A nanobody against a bacterial DUF4248 protein

A tryptophan on a helix was the most distinctive residue of this site, its broad indole ring offering a flat surface for a binder to lean on. It belonged to the target, a bacterial DUF4248 domain-containing protein, and the binder was a nanobody of 118 residues.

The target sequence: MENSLNQNKVWGWGELALMYFPNISQKSATMQLLKWIRVSDELVGQLEKSGWHPGKKYLTPRQKDYIVGHLGEP

The starting nanobody: QVQLVETGGGLVQAGGSLRLSCATSGFTLSKYPMGWYRQAPGKERELVASIFPSGVTDYADSVKGRFTISRDNAKNTISLEMNSLKPDDTAVYYCNIATSRGSDEDNWGQGTQVTVSS

Folding the sequences together gives this model.
């Protein structure tokens, strides 16, 4: 149940999604993670202002931190 | 050791209400997205309600507007208020981390049976 994310690495979008949803396909995991992100207008706003949008393959450390701060530990 | 204990299920008439409770221990409740799942006979376990550390909630379409998830970090408790219950809501209900099946069947509690009669 406890997962420790490397705080300093650049994360793949699909990589992070699979940390949240490890037992389904990467495509399904990314769709589900995007759904969870979209329930929070604040999180969507933070990601957009920082330059991330659907279709980007990588997350900066700041973008990963926004996601984990809002949704909790994968 | 992670423990999850579900209570509050029972037999209720259609249109009725129940409140489920989940006592948690062995992890920091406030750090994880938490959820309620249900499993009807012969079906896969499905996530029906989630609550995130931010306090934001998400619901399956089948229960939206009828179910409300809440969390009390001081009591290490997750709750599910279920209103306007339908026979299709009949299932065993479980709480867990909302990331679904983190591949560890050992972390599930016994669940609590909800039976909705017509």
């Amino acid at each position: 149940m406890e997962n420790s994310l490397n705080q300093n690495k650049v994360w793949g979008w699909g990589e992070l999604a699979l940390m949240y949803f490890p037992n389904i396909s990467q495509k399904s995991a990314t769709m589900q993670l995007l759904k969870w992100i979209r329930v929070s207008d604040e999180l969507v706003g933070q990601l957009e202002k920082s330059g991330w949008h659907p279709g980007k393959k990588y997350l900066t450390p700041r973008q990963k931190d926004y996601i984990v701060g809002h949704l909790g530990e994968p | 050791q992670v423990q999850l204990v579900e209570t509050g299920g029972g037999l209720v008439q259609a249109g009725g209400s129940l409140r489920l409770s989940c006592a948690t221990s062995g992890f920091t409740l406030s750090k994880y997205p938490m959820g309620w799942y249900r499993q009807a006979p012969g079906k896969e376990r499905e996530l029906v309600a989630s609550i995130f550390p931010s306090g934001v909630t998400d619901y399956a379409d089948s229960v939206k507007g009828r179910f409300t998830i809440s969390r009390d970090n001081a009591k290490n408790t997750i709750s599910l208020e279920m209103n306007s219950l339908k026979p299709d809501d009949t299932a065993v209900y479980y709480c867990n981390i909302a990331t679904s099946r983190g591949s560890d069947e050992d972390n599930w509690g016994q669940g609590t049976q909800v039976t909705v009669s017509s």

All structures were computed, and the effect of each sequence change was inferred from those predictions, not measured. Residues are numbered sequentially along each chain, not by an antibody scheme.

In the starting model, the binder's Pro33, Phe52, Ala98 and Thr99 surrounded that tryptophan, Trp36. CDR1 lay along the target's Gly72 and Glu73, CDR2 met its Lys35, Val39, His70 and Leu71, and CDR3 reached its Tyr20 and Pro74. A script chose the substitutions, applying each set to the current lead, which at first was the starting nanobody.

The S54N variant was predicted to keep about the same affinity. In CDR2, Ser54 had rested against the target's His70 and hydrogen-bonded to its backbone. Asparagine, also small and polar, stayed bonded to His70 and reached the target's Ser40 as well. The extra hydrogen bond brought no evident benefit, perhaps because water could satisfy the same groups, and the lead was unchanged.

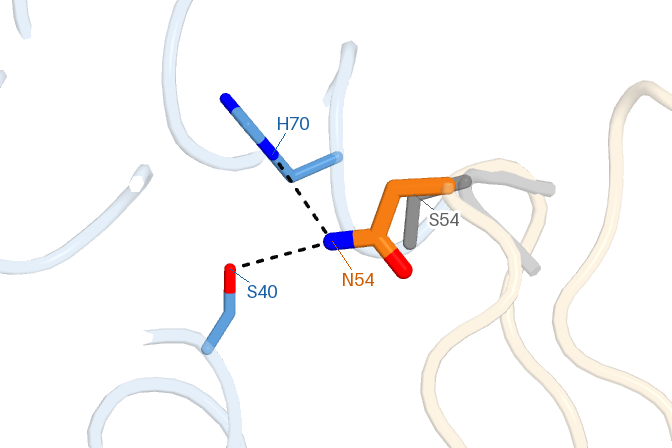
S54N beside the target's Ser40 and His70, with the old side chain in gray, the new one in orange and target residues in blue. Only one of the repeated predictions is pictured each time, with dashes for its possible hydrogen bonds; a bond that most other predictions lack is treated as absent in the text.

With P33F, the predicted interaction lost a great deal of strength against the current lead. Pro33 in CDR1 had fitted against the target's Trp36 and Gly72, but the phenylalanine variant could not be placed reliably. A large aromatic group may not fit where the compact proline ring sat, and removing proline also frees the loop's backbone.

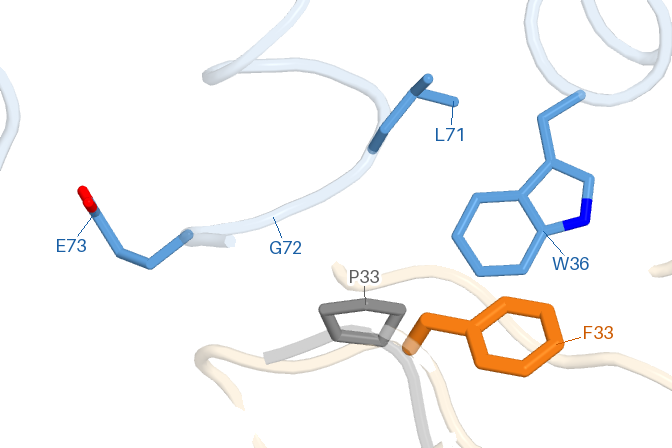
P33F with the target's Trp36, Leu71, Gly72 and Glu73.

The next design carried A98V, and its modelled hold on the target was looser. The methyl group of Ala98 in CDR3 had touched the target's Trp36, whereas the valine version had no dependable docking position. Valine branches right beside the backbone, which may have put bulk in an awkward place.

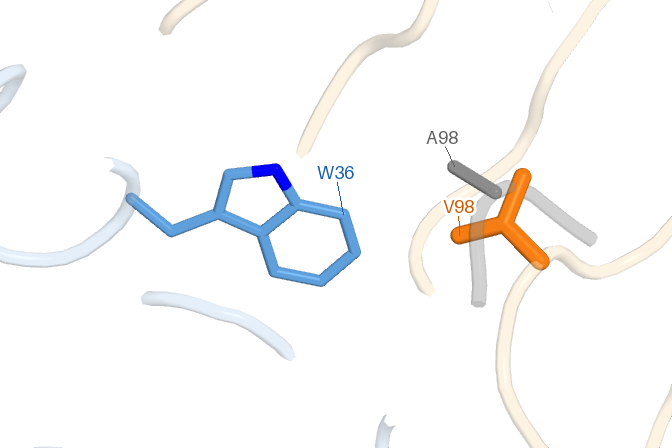
A98V next to the target's Trp36.

Together, S50K/R101D pushed predicted binding sharply downward. Ser50 in CDR2 had only grazed the target's Trp36, and Arg101 in CDR3 its Asn23 and Ile24. The new binding geometry was uncertain. A long, charged lysine might have crowded the tryptophan, or the charge reversal at 101 might have been unwelcome, but the two could not be separated.

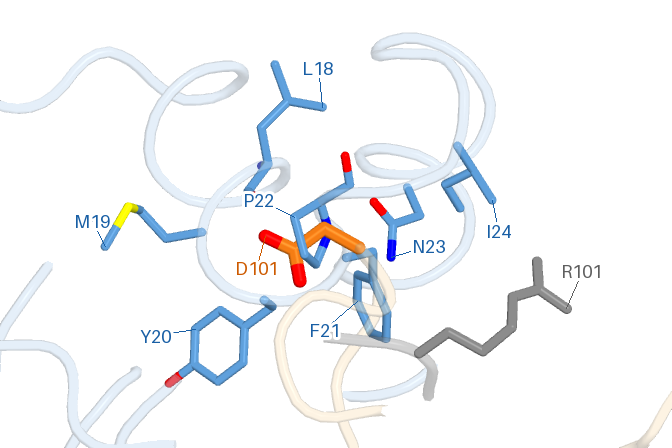
R101D, laid onto the earlier design's pose, with the target's stretch from Leu18 to Ile24.

With T99S, the binder likely ranked above the current lead in predicted binding. Thr99 had touched the target's Tyr20, Trp36 and Pro74. Serine, one methyl group smaller, gave up Trp36, kept the other contacts and hydrogen-bonded to the backbone of the target's Glu73. Next door, the binder's Ser100 gained hydrogen bonds to the backbone of the target's Met19 and Tyr20 and settled against Pro22. Losing the methyl apparently let CDR3 lie where it could pair with the target's main chain. This design became the lead.

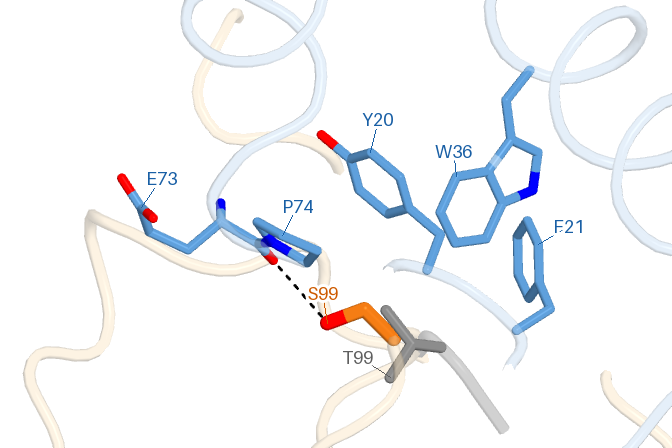
T99S among the target's Tyr20, Phe21, Trp36, Glu73 and Pro74.

Y32V/S54N was predicted to render the binder far less potent at binding than the current lead. Tyr32 in CDR1 had lain against the target's Glu73, while the shorter valine only brushed Gly72. Asn54 still touched and hydrogen-bonded to the target's His70, but the backbone-to-backbone bond was gone. Since S54N alone had been neutral earlier, the missing aromatic ring was the likelier cause, though Y32V was not tested alone.

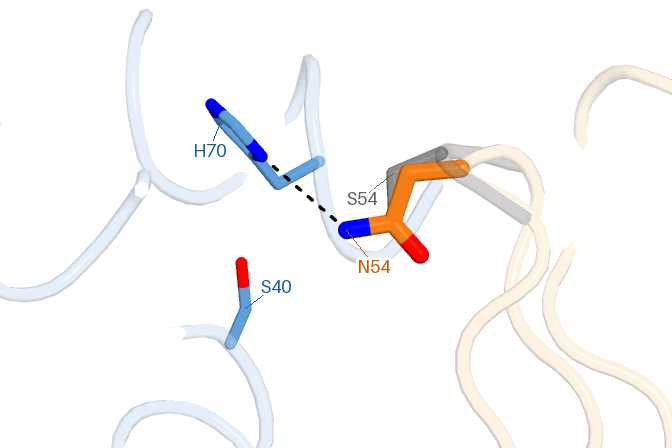
S54N, from the Y32V/S54N design, with the target's Ser40 and His70.

The S100Y/E105L variant lost affinity in the prediction. Tyr100 preserved serine's backbone pairing with the target's Tyr20 and its contact with Pro22, but not the hydrogen bond to Met19. Binder position 105 had no consistent contact with the target as either glutamate or leucine, so the visible change was at 100.

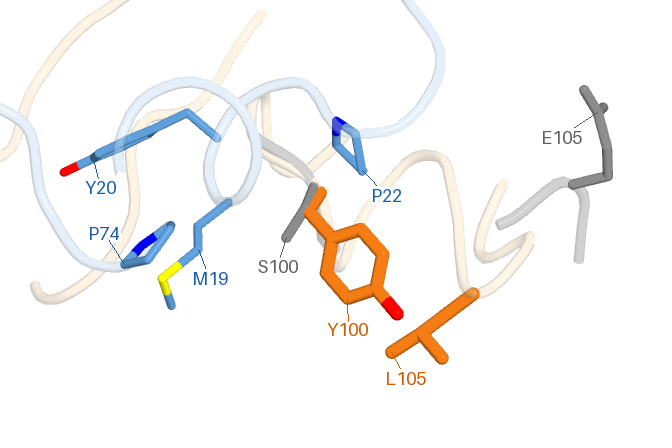
S100Y/E105L with the target's Met19, Tyr20, Pro22 and Pro74.

With S100Y alone, the modelled interaction also lost strength against the current lead. The tyrosine again kept the backbone bond to the target's Tyr20 and lost the bond to Met19, this time leaning on Phe21. Tyrosine at 100 was therefore enough to cause a decline, possibly because its ring sat poorly where the two backbones came close.

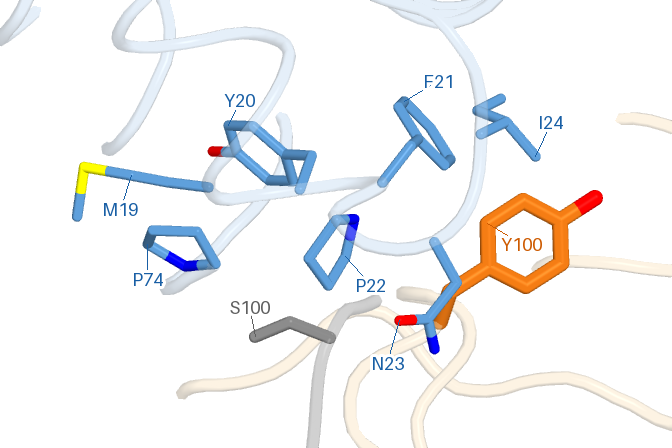
S100Y along the target's Met19 to Ile24, with Pro74.

Next came S100G/R101Y, and the predicted hold was much tighter. Gly100 retained only the backbone pairing with the target's Tyr20, giving up Met19 and Pro22. Tyr101 skimmed the target's Pro74, just as arginine had, and the salt bridge between the binder's Asp58 and the target's Lys35 disappeared. These contacts did not explain the gain. Glycine may have allowed a more comfortable turn in CDR3, but neither substitution was isolated. Both were carried forward in the new lead.

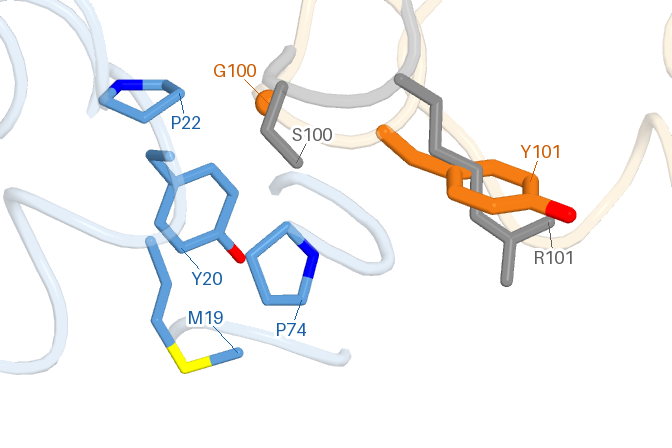
S100G/R101Y with the target's Met19, Tyr20, Pro22 and Pro74.

A98L/Y101K pushed computed binding upward. Leu98 lay against the target's Trp36 as alanine had, and Lys101 made only the same glancing contact with Pro74. Leucine branches one carbon farther out than valine, so it might cover more of the indole without crowding the backbone. That remained an inference, since the lysine arrived with it. The pair became part of the lead.

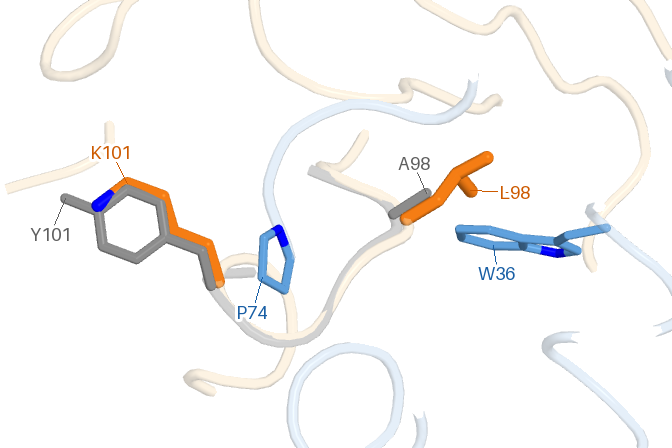
A98L/Y101K with the target's Trp36 and Pro74.

With P33A/S99T, the binder likely ranked far below the current lead in predicted binding. Ala33 still reached the target's Trp36 but no longer Gly72. Thr99 regained its old contact with Trp36 and lost the hydrogen bond to the Glu73 backbone, and a new contact between the binder's Lys31 and the target's Glu73 did not compensate. The result agreed with the earlier preference for serine at 99, although losing the proline could also have contributed.

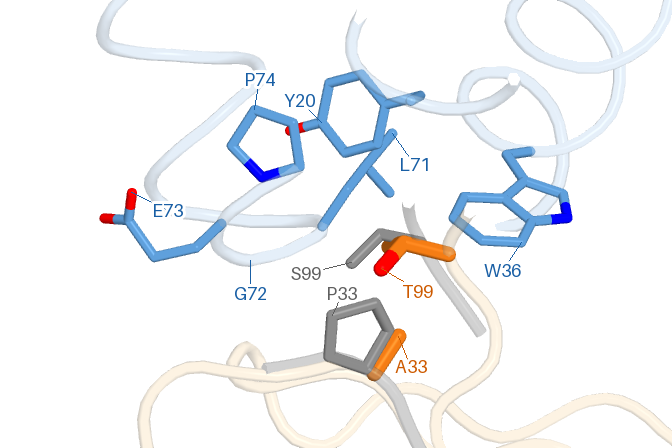
P33A/S99T with the target's Tyr20, Trp36 and Leu71 to Pro74.

D58W/G100I was expected to leave the binder much less potent at binding than the current lead. Asp58 in CDR2 had touched the target's Val39, and Gly100 had paired with the Tyr20 backbone. No trustworthy arrangement emerged for the variant. Both substitutions added considerable bulk, and isoleucine also restricts backbone angles that glycine allows, so either could have been responsible.

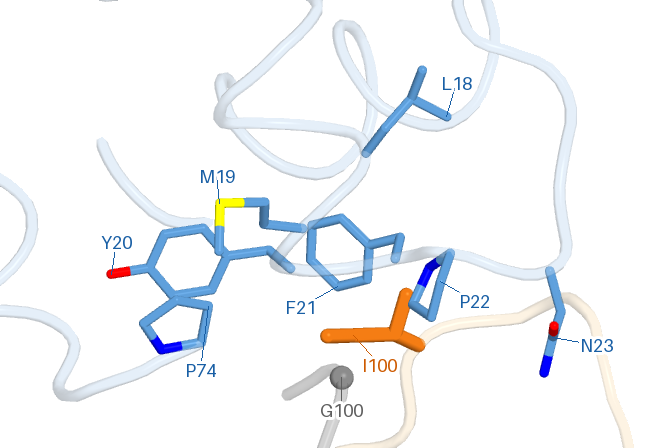
G100I, laid onto the earlier design's pose, with the target's Leu18 to Asn23 and Pro74.

The K31N/F52D variant suffered a large loss of predicted affinity. Lys31 had bonded to the target's Glu73 through its backbone, which asparagine could in principle also do. Phe52 had covered the target's Trp36 and Leu71, a greasy patch poorly suited to a charged aspartate. That made F52D the more plausible culprit, but the pair was not separated and the modelled complex was too uncertain to show new contacts.

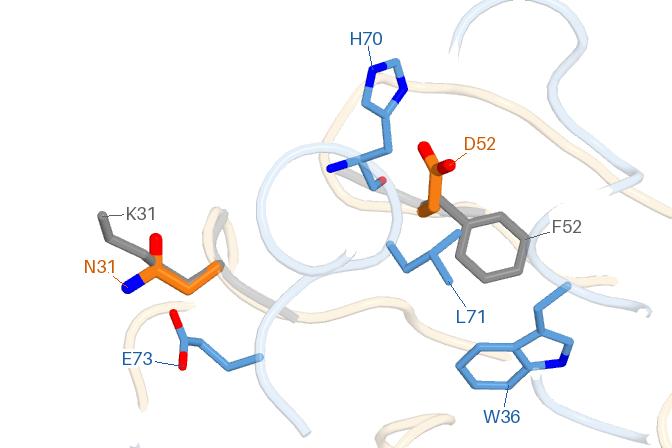
K31N/F52D, laid onto the earlier design's pose, with the target's Trp36, His70, Leu71 and Glu73.

The interaction computed for S99K/G100R was far weaker than that of the current lead. Lys99 abandoned serine's contacts and merely grazed the target's Trp36. Arg100 took over the target's Tyr20, Pro74 and Glu73 backbone and added Phe21, but lacked glycine's backbone pairing with Tyr20. The binder's Val56 picked up the target's Ser40, while its Pro33 lost Gly72. The long side chains seemed to find contacts at the expense of the close fit of the loop.

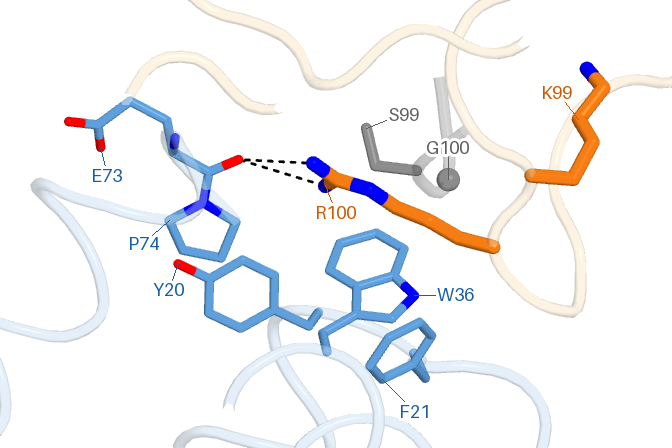
S99K/G100R, with the old binder laid onto the new pose, beside the target's Tyr20, Phe21, Trp36, Glu73 and Pro74.

For G100D/S103T, the modelled hold was much looser. Asp100 lost the pairing with the target's Tyr20, and Thr103 lost serine's faint contact with Pro22 and Asn23, leaving neither with a stable partner. The whole binder shifted, pulling its Tyr32, Pro33 and Ser99 away from the target's Glu73, Gly72 and Tyr20, respectively. A carboxylate near backbone carbonyls could have been repelled, though the threonine's share was unknown.

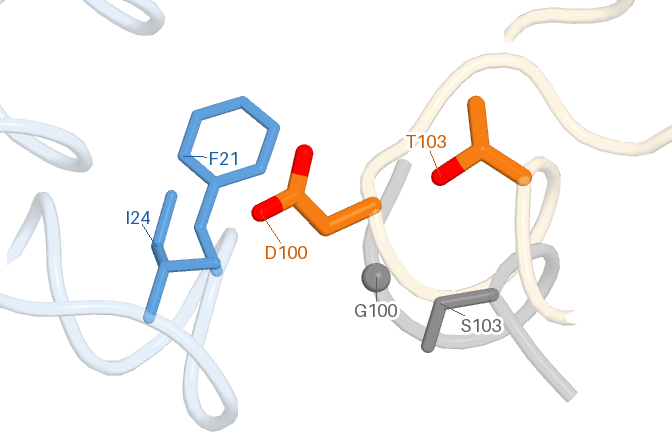
G100D/S103T, with the old binder laid onto the new pose, near the target's Phe21 and Ile24.

D58S/L98F drove predicted binding steeply downward. Asp58 had rested on the target's Val39 and Leu98 on its Trp36, and the prediction did not settle on a placement for the variant. A rigid phenyl ring may have overfilled the space that leucine fitted, but the change at 58 could have mattered too.

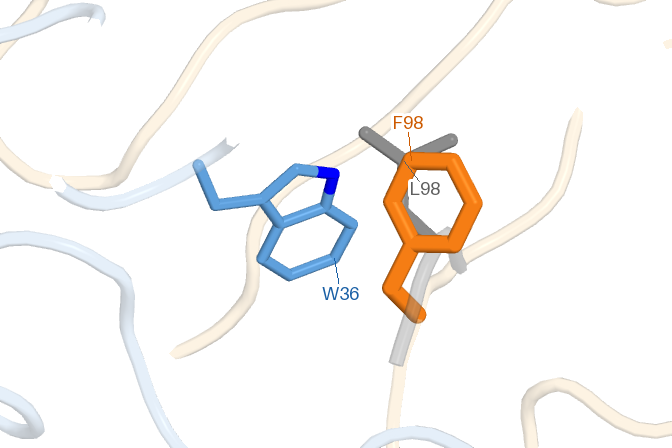
L98F, laid onto the earlier design's pose, against the target's Trp36.

With S99G/G100I, the binder was predicted to rank far below the current lead. Gly99 lost serine's contact with the target's Pro74 and its bond to Glu73, and took over the backbone pairing with Tyr20. Ile100 moved on to touch and pair with the target's Met19, while the binder's Pro33 lost Trp36. The loop appeared to have slipped by one residue, keeping backbone hydrogen bonds but with different partners.

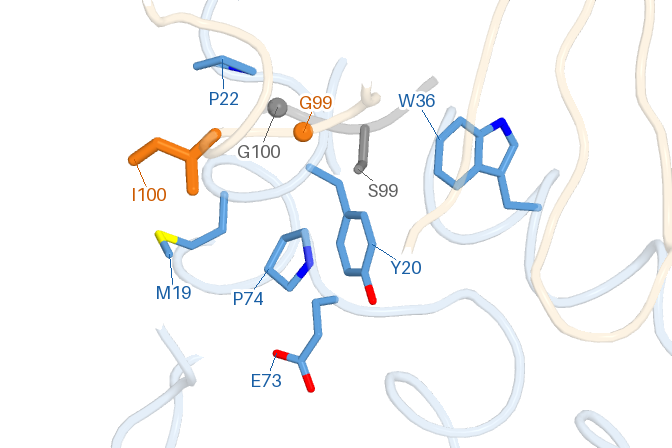
S99G/G100I with the target's Met19, Tyr20, Pro22, Trp36, Glu73 and Pro74.

The best design overall was the lead established by A98L/Y101K. It differed from the start by A98L/T99S/S100G/R101K, all in CDR3, and had a confidently modelled interface with far better predicted binding.

Its sequence: QVQLVETGGGLVQAGGSLRLSCATSGFTLSKYPMGWYRQAPGKERELVASIFPSGVTDYADSVKGRFTISRDNAKNTISLEMNSLKPDDTAVYYCNILSGKGSDEDNWGQGTQVTVSS

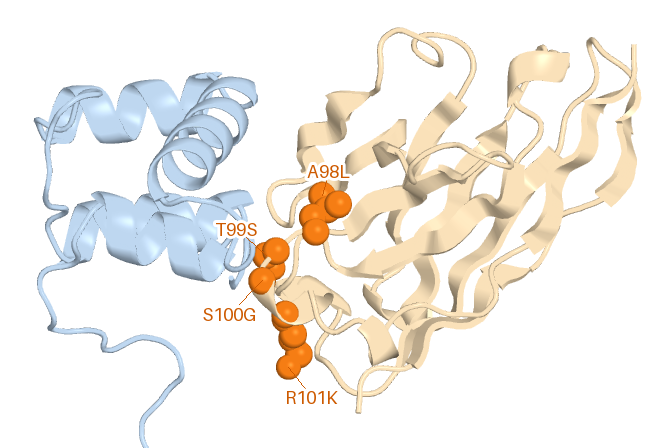
The whole final complex, with the target in pale blue, the binder in pale orange and the side chains that differ from the start as orange spheres.

The predictions favored a binder that surrounded the target's Trp36 with well-fitted nonpolar side chains: proline at 33, phenylalanine at 52 and leucine at 98. Along the target's His70 to Glu73, they favored keeping the binder's Tyr32 and Pro53, the backbone bond from position 31 and a small polar residue at 54. The binder's Val56 and Asp58 remained against the target's Val39, with no need for the salt bridge to Lys35. In CDR3, the preferred arrangement was a small hydroxyl-bearing serine at 99, bonded to the target's Glu73 backbone, followed by glycine at 100 pairing with its Tyr20. Position 101 hardly engaged the target and accommodated quite different side chains.

The models disfavored phenylalanine at binder position 33, valine at 98, and threonine at 99 or tyrosine at 100 in place of serine. With less certainty, because the substitutions came in pairs, they also argued against charge beside the target's Trp36, an aromatic ring at 98, replacing Asp58, and bulky or charged residues at 99 and 100.